Engineer: The target is an EthD domain-containing protein from Rhodococcus jostii, and the binder is a nanobody. Residue numbers simply run along each chain as shown, not by an antibody numbering scheme.

Target sequence: MYTLMVLYGQPTNPHAFRTYYQDTHLPLARKLPGVRAIRYTVDVAAAEGAAPYGAIFEADFDSAEAMSAALTSPEGAAAQADVPNFATGEVWILHFEPTAT

Starting nanobody: DVQLVESGGGLVQAGGSLRVSCAASGRTFGILGMGWFRQAPGKEREFVAAINLLVDKTYYADSVKGRFTISRDSAKNTVYLQMNSLKPEDTAVYYCAAAHGLDEDEVGLDDEYDYWGQGTQVTVSS

In silico complex, binder last:
Amino acid sequence: MYTLMVLYGQPTNPHAFRTYYQDTHLPLARKLPGVRAIRYTVDVAAAEGAAPYGAIFEADFDSAEAMSAALTSPEGAAAQADVPNFATGEVWILHFEPTAT
Amino acid sequence: DVQLVESGGGLVQAGGSLRVSCAASGRTFGILGMGWFRQAPGKEREFVAAINLLVDKTYYADSVKGRFTISRDSAKNTVYLQMNSLKPEDTAVYYCAAAHGLDEDEVGLDDEYDYWGQGTQVTVSS
Repeated sequence: MYTLMVLYGQPTNPHAFRTYYQDTHLPLARKLPGVRAIRYTVDVAAAEGAAPYGAIFEADFDSAEAMSAALTSPEGAAAQADVPNFATGEVWILHFEPTAT
Repeated sequence: DVQLVESGGGLVQAGGSLRVSCAASGRTFGILGMGWFRQAPGKEREFVAAINLLVDKTYYADSVKGRFTISRDSAKNTVYLQMNSLKPEDTAVYYCAAAHGLDEDEVGLDDEYDYWGQGTQVTVSS
């Protein structure tokens, strides 16, 4: 199991972000080849103060190789190229092998 | 907007080595592809090398494979091209390019890159 995670900084217009993300961006992200599961939220809380992120996306793959193939595909390139159309804050793109307990 | 600034060009003897750098600044988050192109006088601009910044996968033109290495320093938003065993035919202006996403089958196509540097001259003397 290998996970891609995207952290979106707080958007300048949360309503516009949510509408575009759900209606336009997520359909592009769902086209990523080899994805086993997708999880996302547009409601992020912090223990104290405002959360530094306004949205979180996760996608699971069978391996780091499977994730790499997805991100270098036409579908991956299109999804990545779409991010500037809705993300006005910082965007962090992370990947890791989860440790299960 | 993203600005790309190349540096490290110069004059070098055939068989020598040179490293050029590309520093990215501005709104650089979400830039996941960077590459190098070159243009010699009287020729079309041609692909040299590219890197996918998320997974560190690299791509090279056949004419430079084994001699050139693309790498990056994520702490400095900088991509490098190490050029070894230089030949007079490597003489060109070297351009840095960047893209939000990079389809590996199209890394050599100018149209896949949204941002371009102004170039740095590399001259290889015989």

How does the starting design sit?

Analyst: All three of its binding loops take part. In CDR1, the Arg27 side chain hydrogen-bonds to the backbone of target Ala87, Phe29 lies against target Gly89, Glu90 and Val91, and Leu32 touches target Gln80 and Ile93. In CDR2, Leu54 nestles among target Leu71, Ile93 and His95, and its backbone hydrogen-bonds to His95, while Val55 meets target Ser68. In CDR3, His100 rests on target Pro84, Asp103 on target Pro74, and Glu104 on target Thr72, with a backbone-to-backbone hydrogen bond there too. So the nanobody covers two helical stretches of the target, a loop and the strand that follows it. All of this is modelled: the structures are computed, and each effect on binding comes from a calculated interface score, not from an experiment.

Engineer: Then this design is the first reference. Start with Gly33Leu, in CDR1. What does the glycine do?

Analyst: Gly33 has no steady contact with the target. With leucine there, predicted binding is far weaker, and the reference stays. The model no longer finds a placement it trusts, so there are no new contacts to read. Glycine has no side chain, so a likely reason is that leucine's bulk doesn't fit at this point.

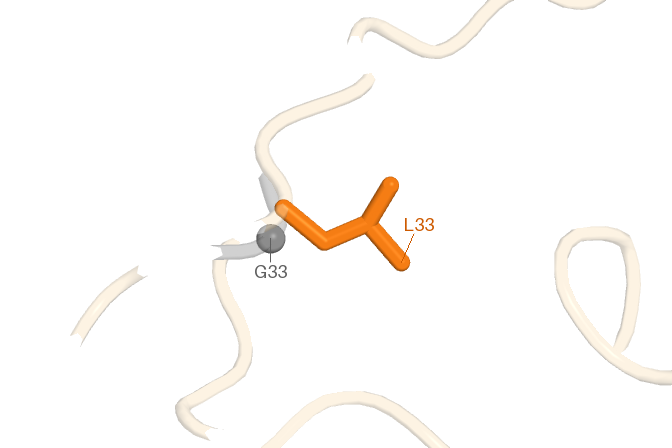
Gly33Leu in close-up, with the old side chain gray and the new one orange; target residues would be blue, but none is close enough to be drawn. In every panel, a dashed line is a polar contact in that particular model; some don't hold up in repeat predictions, and the text doesn't count them.

Engineer: Next is Val55Thr in CDR2, where the valine sits against target Ser68. The two side chains are close in size.

Analyst: They are, yet the predicted loss is large, and Val55 is kept. Again the model can't settle on a docked arrangement. Threonine is the more polar of the two, so the spot may favor a purely greasy side chain, but without a reliable pose that is only a tentative reading.

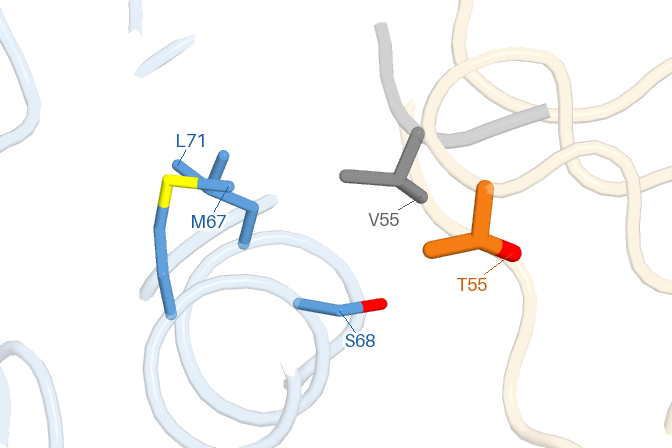
Val55Thr in close-up, with target residues Met67, Ser68 and Leu71.

Engineer: The next mutation is Leu102Lys in CDR3. What is the leucine near?

Analyst: It makes only light contact with target Leu71, Thr72 and Ala77. The lysine variant scores below the reference, a plain drop, and is not adopted. Lys102 grazes the same three residues, while Phe29, some way off, loses its contact with target Gly89. One probable factor is that a charged side chain gains little beside leucine and alanine.

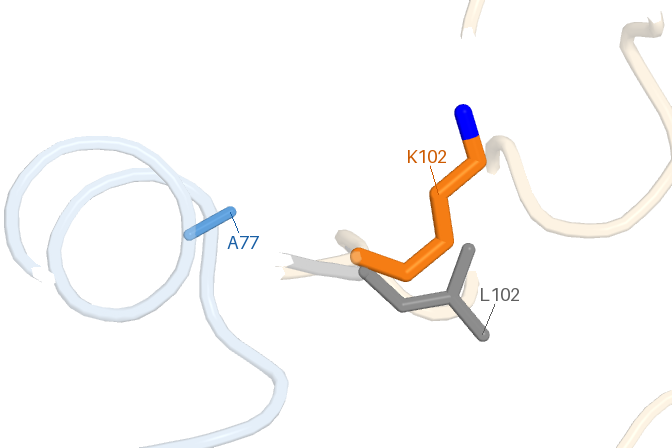
Leu102Lys in close-up, with target residue Ala77.

Engineer: One position back is Gly101, lightly touching target Ala77, Gln80 and Ala81. The mutation is Gly101Ser, about the smallest polar side chain there is.

Analyst: Even so, it scores far below the reference, which is unchanged. No dependable pose comes out of the model. Since glycine already lies close to the helix, there may be no room for even a small side chain.

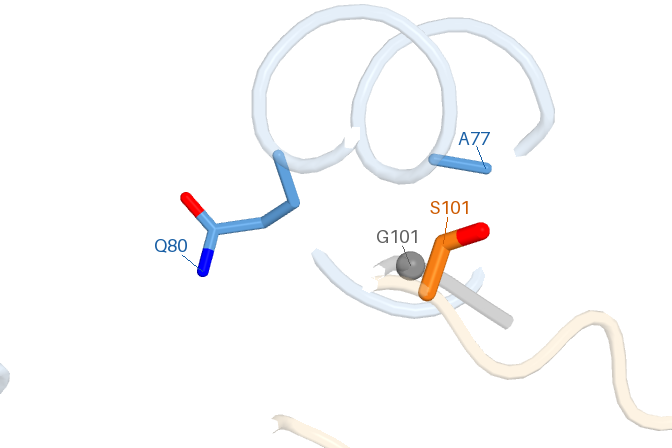
Gly101Ser in close-up, with target residues Ala77 and Gln80.

Engineer: The same glycine is also changed to aspartate, Gly101Asp. It brings a charge as well as more size.

Analyst: This is another large predicted loss, and Gly101 remains. The binding pose is once more unreliable. Serine and aspartate differ in charge but both are bigger than glycine, so size is the reason that would cover the two results.

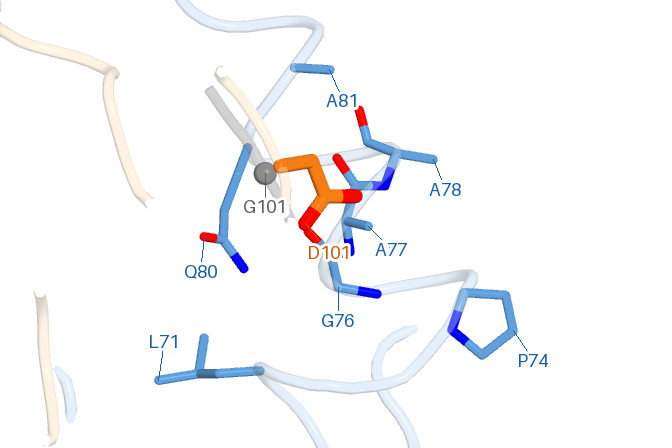
Gly101Asp in close-up, laid onto the earlier design's pose, with target residues including Leu71, Pro74, Ala77, Gln80 and Ala81.

Engineer: Back to CDR1 for Gly30Ile. Does this glycine touch anything?

Analyst: Nothing steadily. Here the isoleucine variant scores above the reference, a clear predicted gain, and it becomes the new reference. Ile30 now rests on target Pro84, although Leu54 gives up its contact with His95. A greasy side chain against proline is a sensible match, and that added contact probably accounts for the gain.

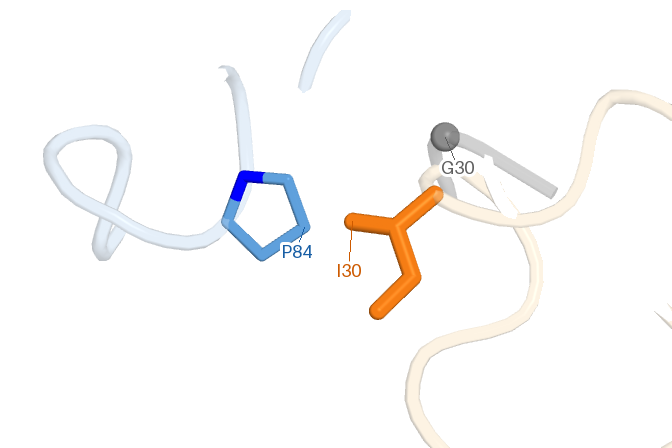
Gly30Ile in close-up, with target residue Pro84.

Engineer: With Ile30 in place, the next round is Phe29Tyr. The phenylalanine covers target Gly89, Glu90 and Val91, and tyrosine keeps the ring while adding a hydroxyl.

Analyst: Predicted binding is about level, so Phe29 stays. Tyr29 holds all three neighbors and its side chain adds a hydrogen bond to the backbone of Gly89. Elsewhere, Asn52 picks up a contact with target Thr72. These extras look favorable on paper, and the contacts don't show why they bring no gain.

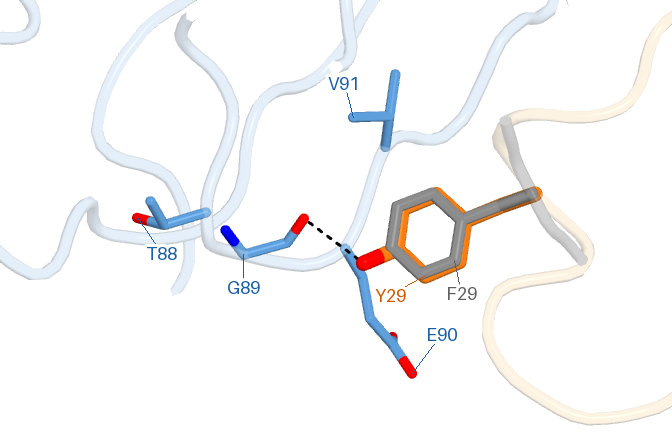
Phe29Tyr in close-up, with target residues Thr88, Gly89, Glu90 and Val91.

Engineer: At the same position, Phe29Gln gives up the ring altogether for a polar, flexible side chain.

Analyst: That one is a predicted gain, and Gln29 joins Ile30 in the reference. The glutamine still touches Glu90 and Val91, and its side chain hydrogen-bonds to the backbone of Val91. Nearby, Arg27 now also hydrogen-bonds to the backbone of Gly89 and touches Thr88. Glutamine can satisfy exposed backbone in a way phenylalanine can't, which may be part of the answer. The tyrosine result warns that a new hydrogen bond alone is no guarantee.

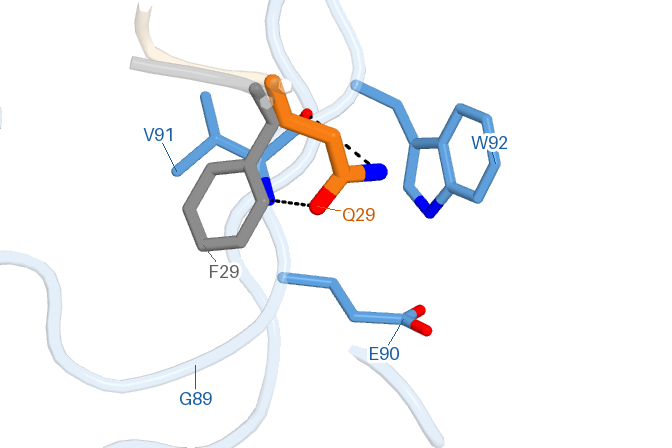
Phe29Gln in close-up, with target residues Gly89, Glu90, Val91 and Trp92.

Engineer: In CDR3, the mutation is His100Gln. The histidine now lies on both Ala81 and Pro84 of the target.

Analyst: The glutamine variant is predicted to bind far more weakly, so His100 stays. Gln100 keeps Pro84 but lets go of Ala81, and Arg27 loses its touch on Thr88. Histidine's aromatic ring probably covers this small greasy patch better than glutamine's chain, though the drop is larger than these two lost contacts would suggest.

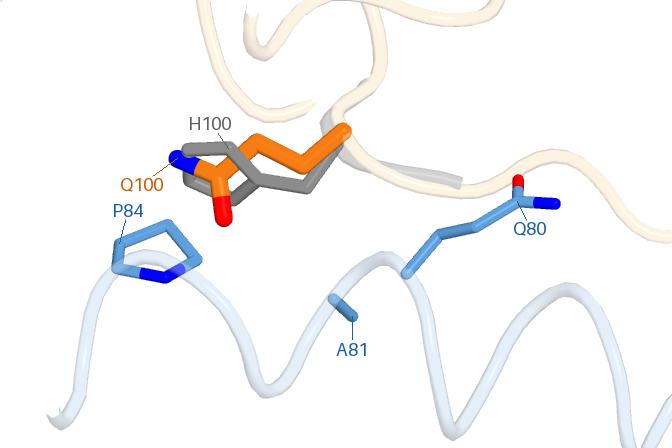
His100Gln in close-up, with target residues Gln80, Ala81 and Pro84.

Engineer: Next is Asp103Ser, which removes a negative charge resting on target Pro74.

Analyst: There is next to no change, and Asp103 is retained. Ser103 only brushes Thr72, Ser73, Pro74 and Ala77, and the neighboring Glu104 loses its side contact with Thr72. The charge seems to do little here, as might be expected next to a proline.

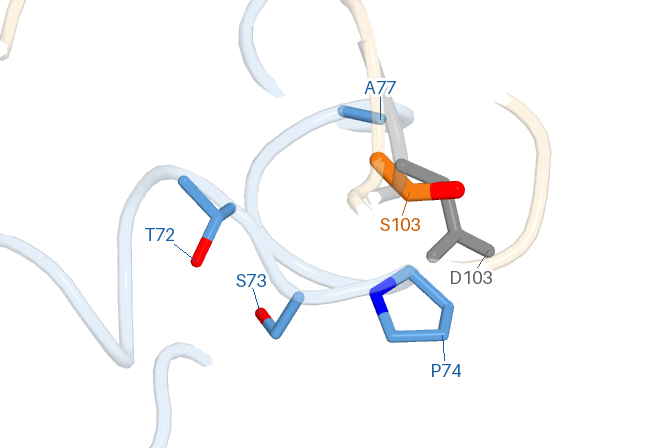
Asp103Ser in close-up, with target residues Thr72, Ser73, Pro74 and Ala77.

Engineer: Now Arg27Phe. In the reference, this arginine hydrogen-bonds to the backbone of target Ala87 and Gly89 and touches Thr88.

Analyst: The phenylalanine variant falls far below the reference, and Arg27 is kept. Phe27 merely skims Glu90, and the whole pose shifts. Gln29 loses both its contact and its hydrogen bond at Val91, and Ile30 moves from Pro84 to Ile93. Phenylalanine's side chain can't form the hydrogen bonds that arginine makes, which is the likeliest root of the loss.

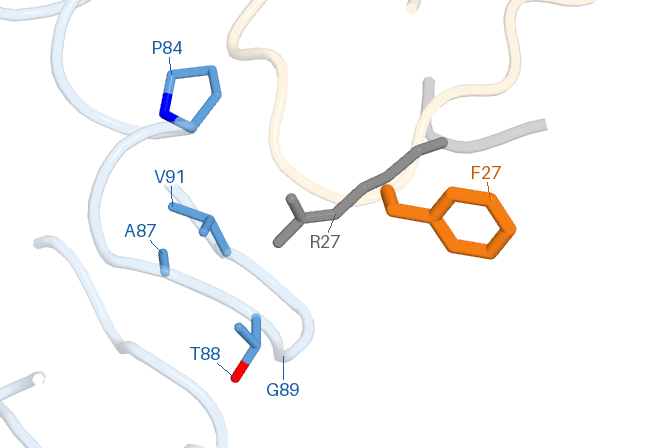
Arg27Phe in close-up, with target residues Pro84, Ala87, Thr88, Gly89 and Val91.

Engineer: Then Leu32Asn, also in CDR1. It trades a greasy side chain that touches target Gln80 and Ile93 for a polar one.

Analyst: This variant scores above the reference, and Asn32 is carried forward beside Gln29 and Ile30. The contact with Ile93 disappears, and a hydrogen bond to Gln80 takes its place. Asparagine and glutamine are both polar, so the pairing plausibly outweighs the greasy contact given up.

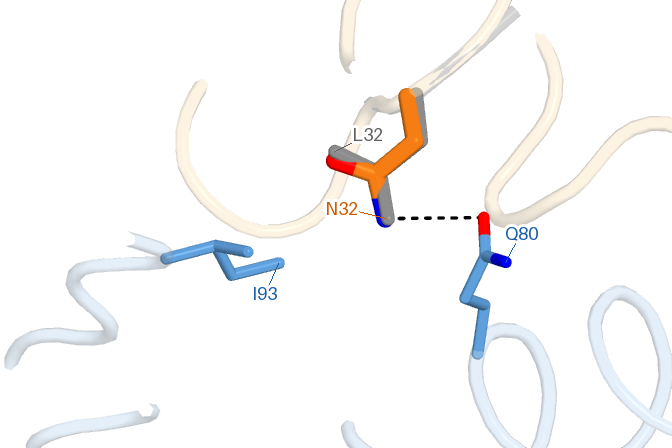
Leu32Asn in close-up, with target residues Gln80 and Ile93.

Engineer: Leu102 comes up again, this time as Leu102Trp. The leucine is now lightly in touch with Leu71, Thr72, Ala77 and Gln80 of the target.

Analyst: It is a predicted loss, plain but not among the largest, and Leu102 stays. Despite its size, Trp102 gains nothing: it skims Leu71, Thr72 and Ala77 and drops Gln80. Tryptophan isn't charged, so charge can't explain both this result and the lysine one. Both side chains are larger than leucine, and that may be what the site tolerates poorly.

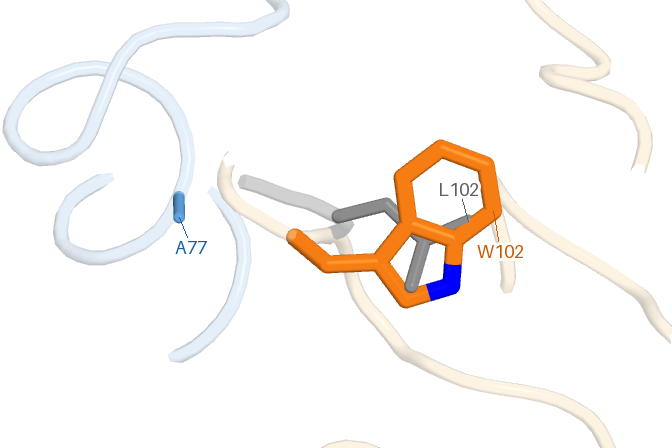
Leu102Trp in close-up, with target residue Ala77.

Engineer: Asp103Ser is also tried on the updated reference, where the aspartate touches both Ser73 and Pro74. Does the new background matter?

Analyst: Not to the score, which is practically the same, so the aspartate stays. The contacts do reshuffle. Ser103 only grazes its neighbors, Asn32 loses its hydrogen bond to Gln80, and Glu104 loses its side contact with Thr72. Against that, Asn52 reaches Thr72, Leu54 reaches Gln80 and Val55 reaches Leu71. Gains and losses may simply offset each other.

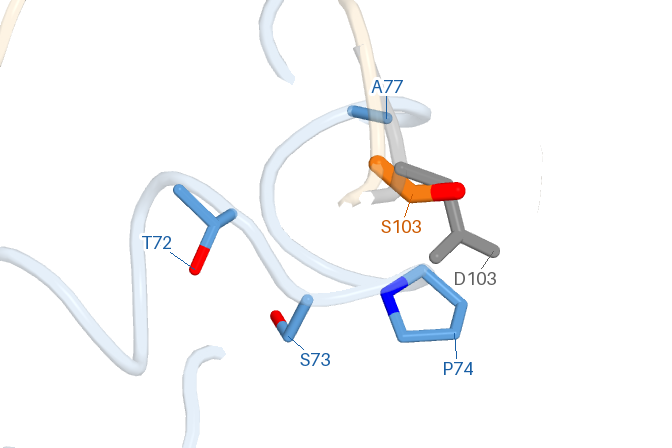
Asp103Ser on the updated reference in close-up, with target residues Thr72, Ser73, Pro74 and Ala77.

Engineer: Arg27 gets another substitution, Arg27Asp. The arginine still hydrogen-bonds to the backbone of Ala87 and Gly89, and aspartate is polar too, but shorter and of opposite charge.

Analyst: Predicted binding is weaker, and the reference holds. Asp27 has no steady contact with the target. The phenylalanine and aspartate variants share one feature, the loss of arginine's hydrogen bonds to the loop, and that fits both results.

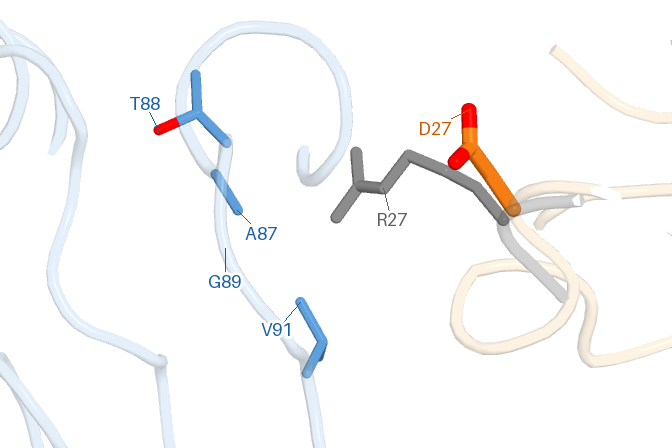
Arg27Asp in close-up, with target residues Ala87, Thr88, Gly89 and Val91.

Engineer: In CDR2, Leu54Trp puts a much larger greasy side chain where leucine touches target Leu71 and Ile93.

Analyst: The model puts it far below the reference, so Leu54 remains. Yet Trp54 keeps both neighbors, adds Gln80 and has a backbone hydrogen bond to His95, while Asn32 also touches Gln80. The contact list doesn't explain the loss. Strain from fitting in the larger side chain is possible, but nothing here shows it.

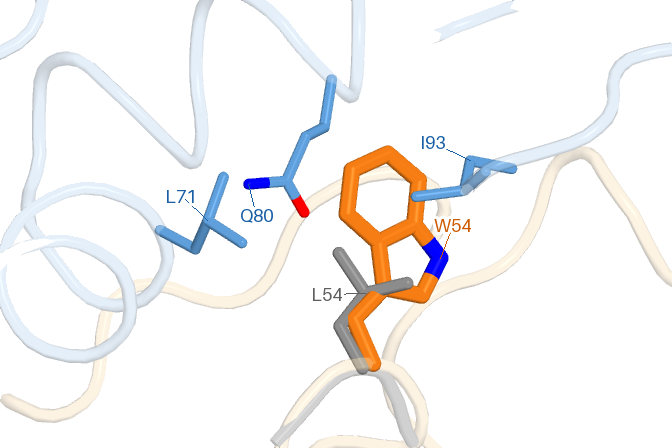
Leu54Trp in close-up, with target residues Leu71, Gln80 and Ile93.

Engineer: And Asp103Asn, which removes the charge but keeps nearly the same shape, with the aspartate on Ser73 and Pro74?

Analyst: The score barely moves, and Asp103 is kept. Asn103 stays on Pro74 and loses Ser73. Like the serine rounds, this suggests that the negative charge matters little here.

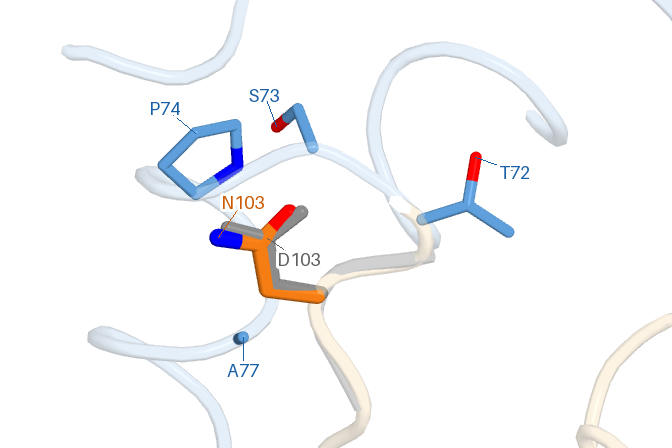
Asp103Asn in close-up, with target residues Thr72, Ser73, Pro74 and Ala77.

Engineer: Where does that leave the reference?

Analyst: The best design is the start plus Phe29Gln + Gly30Ile + Leu32Asn. It scores far above the starting design, and the model is confident of its interface, though whether it binds in reality is unknown.

Final nanobody: DVQLVESGGGLVQAGGSLRVSCAASGRTQIINGMGWFRQAPGKEREFVAAINLLVDKTYYADSVKGRFTISRDSAKNTVYLQMNSLKPEDTAVYYCAAAHGLDEDEVGLDDEYDYWGQGTQVTVSS

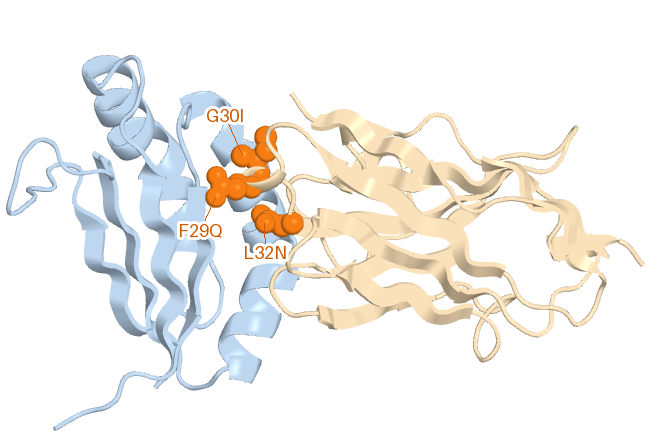
The whole final complex, with the target pale blue, the binder pale orange, and the side chains at Phe29Gln, Gly30Ile and Leu32Asn shown as orange spheres.

Engineer: So what does this target want from a binder?

Analyst: The predictions favor a CDR1 that is mostly polar, with one greasy contact. Arg27 should stay, since both replacements lose its hydrogen bonds to the backbone of the target's 87 to 89 loop. Position 29 does best with glutamine, while tyrosine merely equals phenylalanine. Isoleucine at 30 suits Pro84, and asparagine at 32 suits Gln80, though each is the only replacement tried at its position.

In CDR2, the predictions favor keeping Leu54 against Leu71 and Ile93, and Val55 against Ser68. Tryptophan at 54 and threonine at 55 both cost a great deal, for reasons the contacts leave open.

In CDR3, they favor histidine at 100, over Ala81 and Pro84, and leucine at 102. Position 103 is forgiving: aspartate, serine and asparagine score about alike. Glu104 holds Thr72 in the final model, but no round changes it, so its importance is untested.

The main thing to avoid is added bulk where the chain runs close or has little room. Gly33 and Gly101 accept none of the side chains tried, and larger residues at 54 and 102 also score lower. Gly30 is the exception, so a glycine isn't automatically off limits. The other caution is against counting contacts: Leu54Trp adds several and still loses badly, while Leu32Asn gives one up and gains.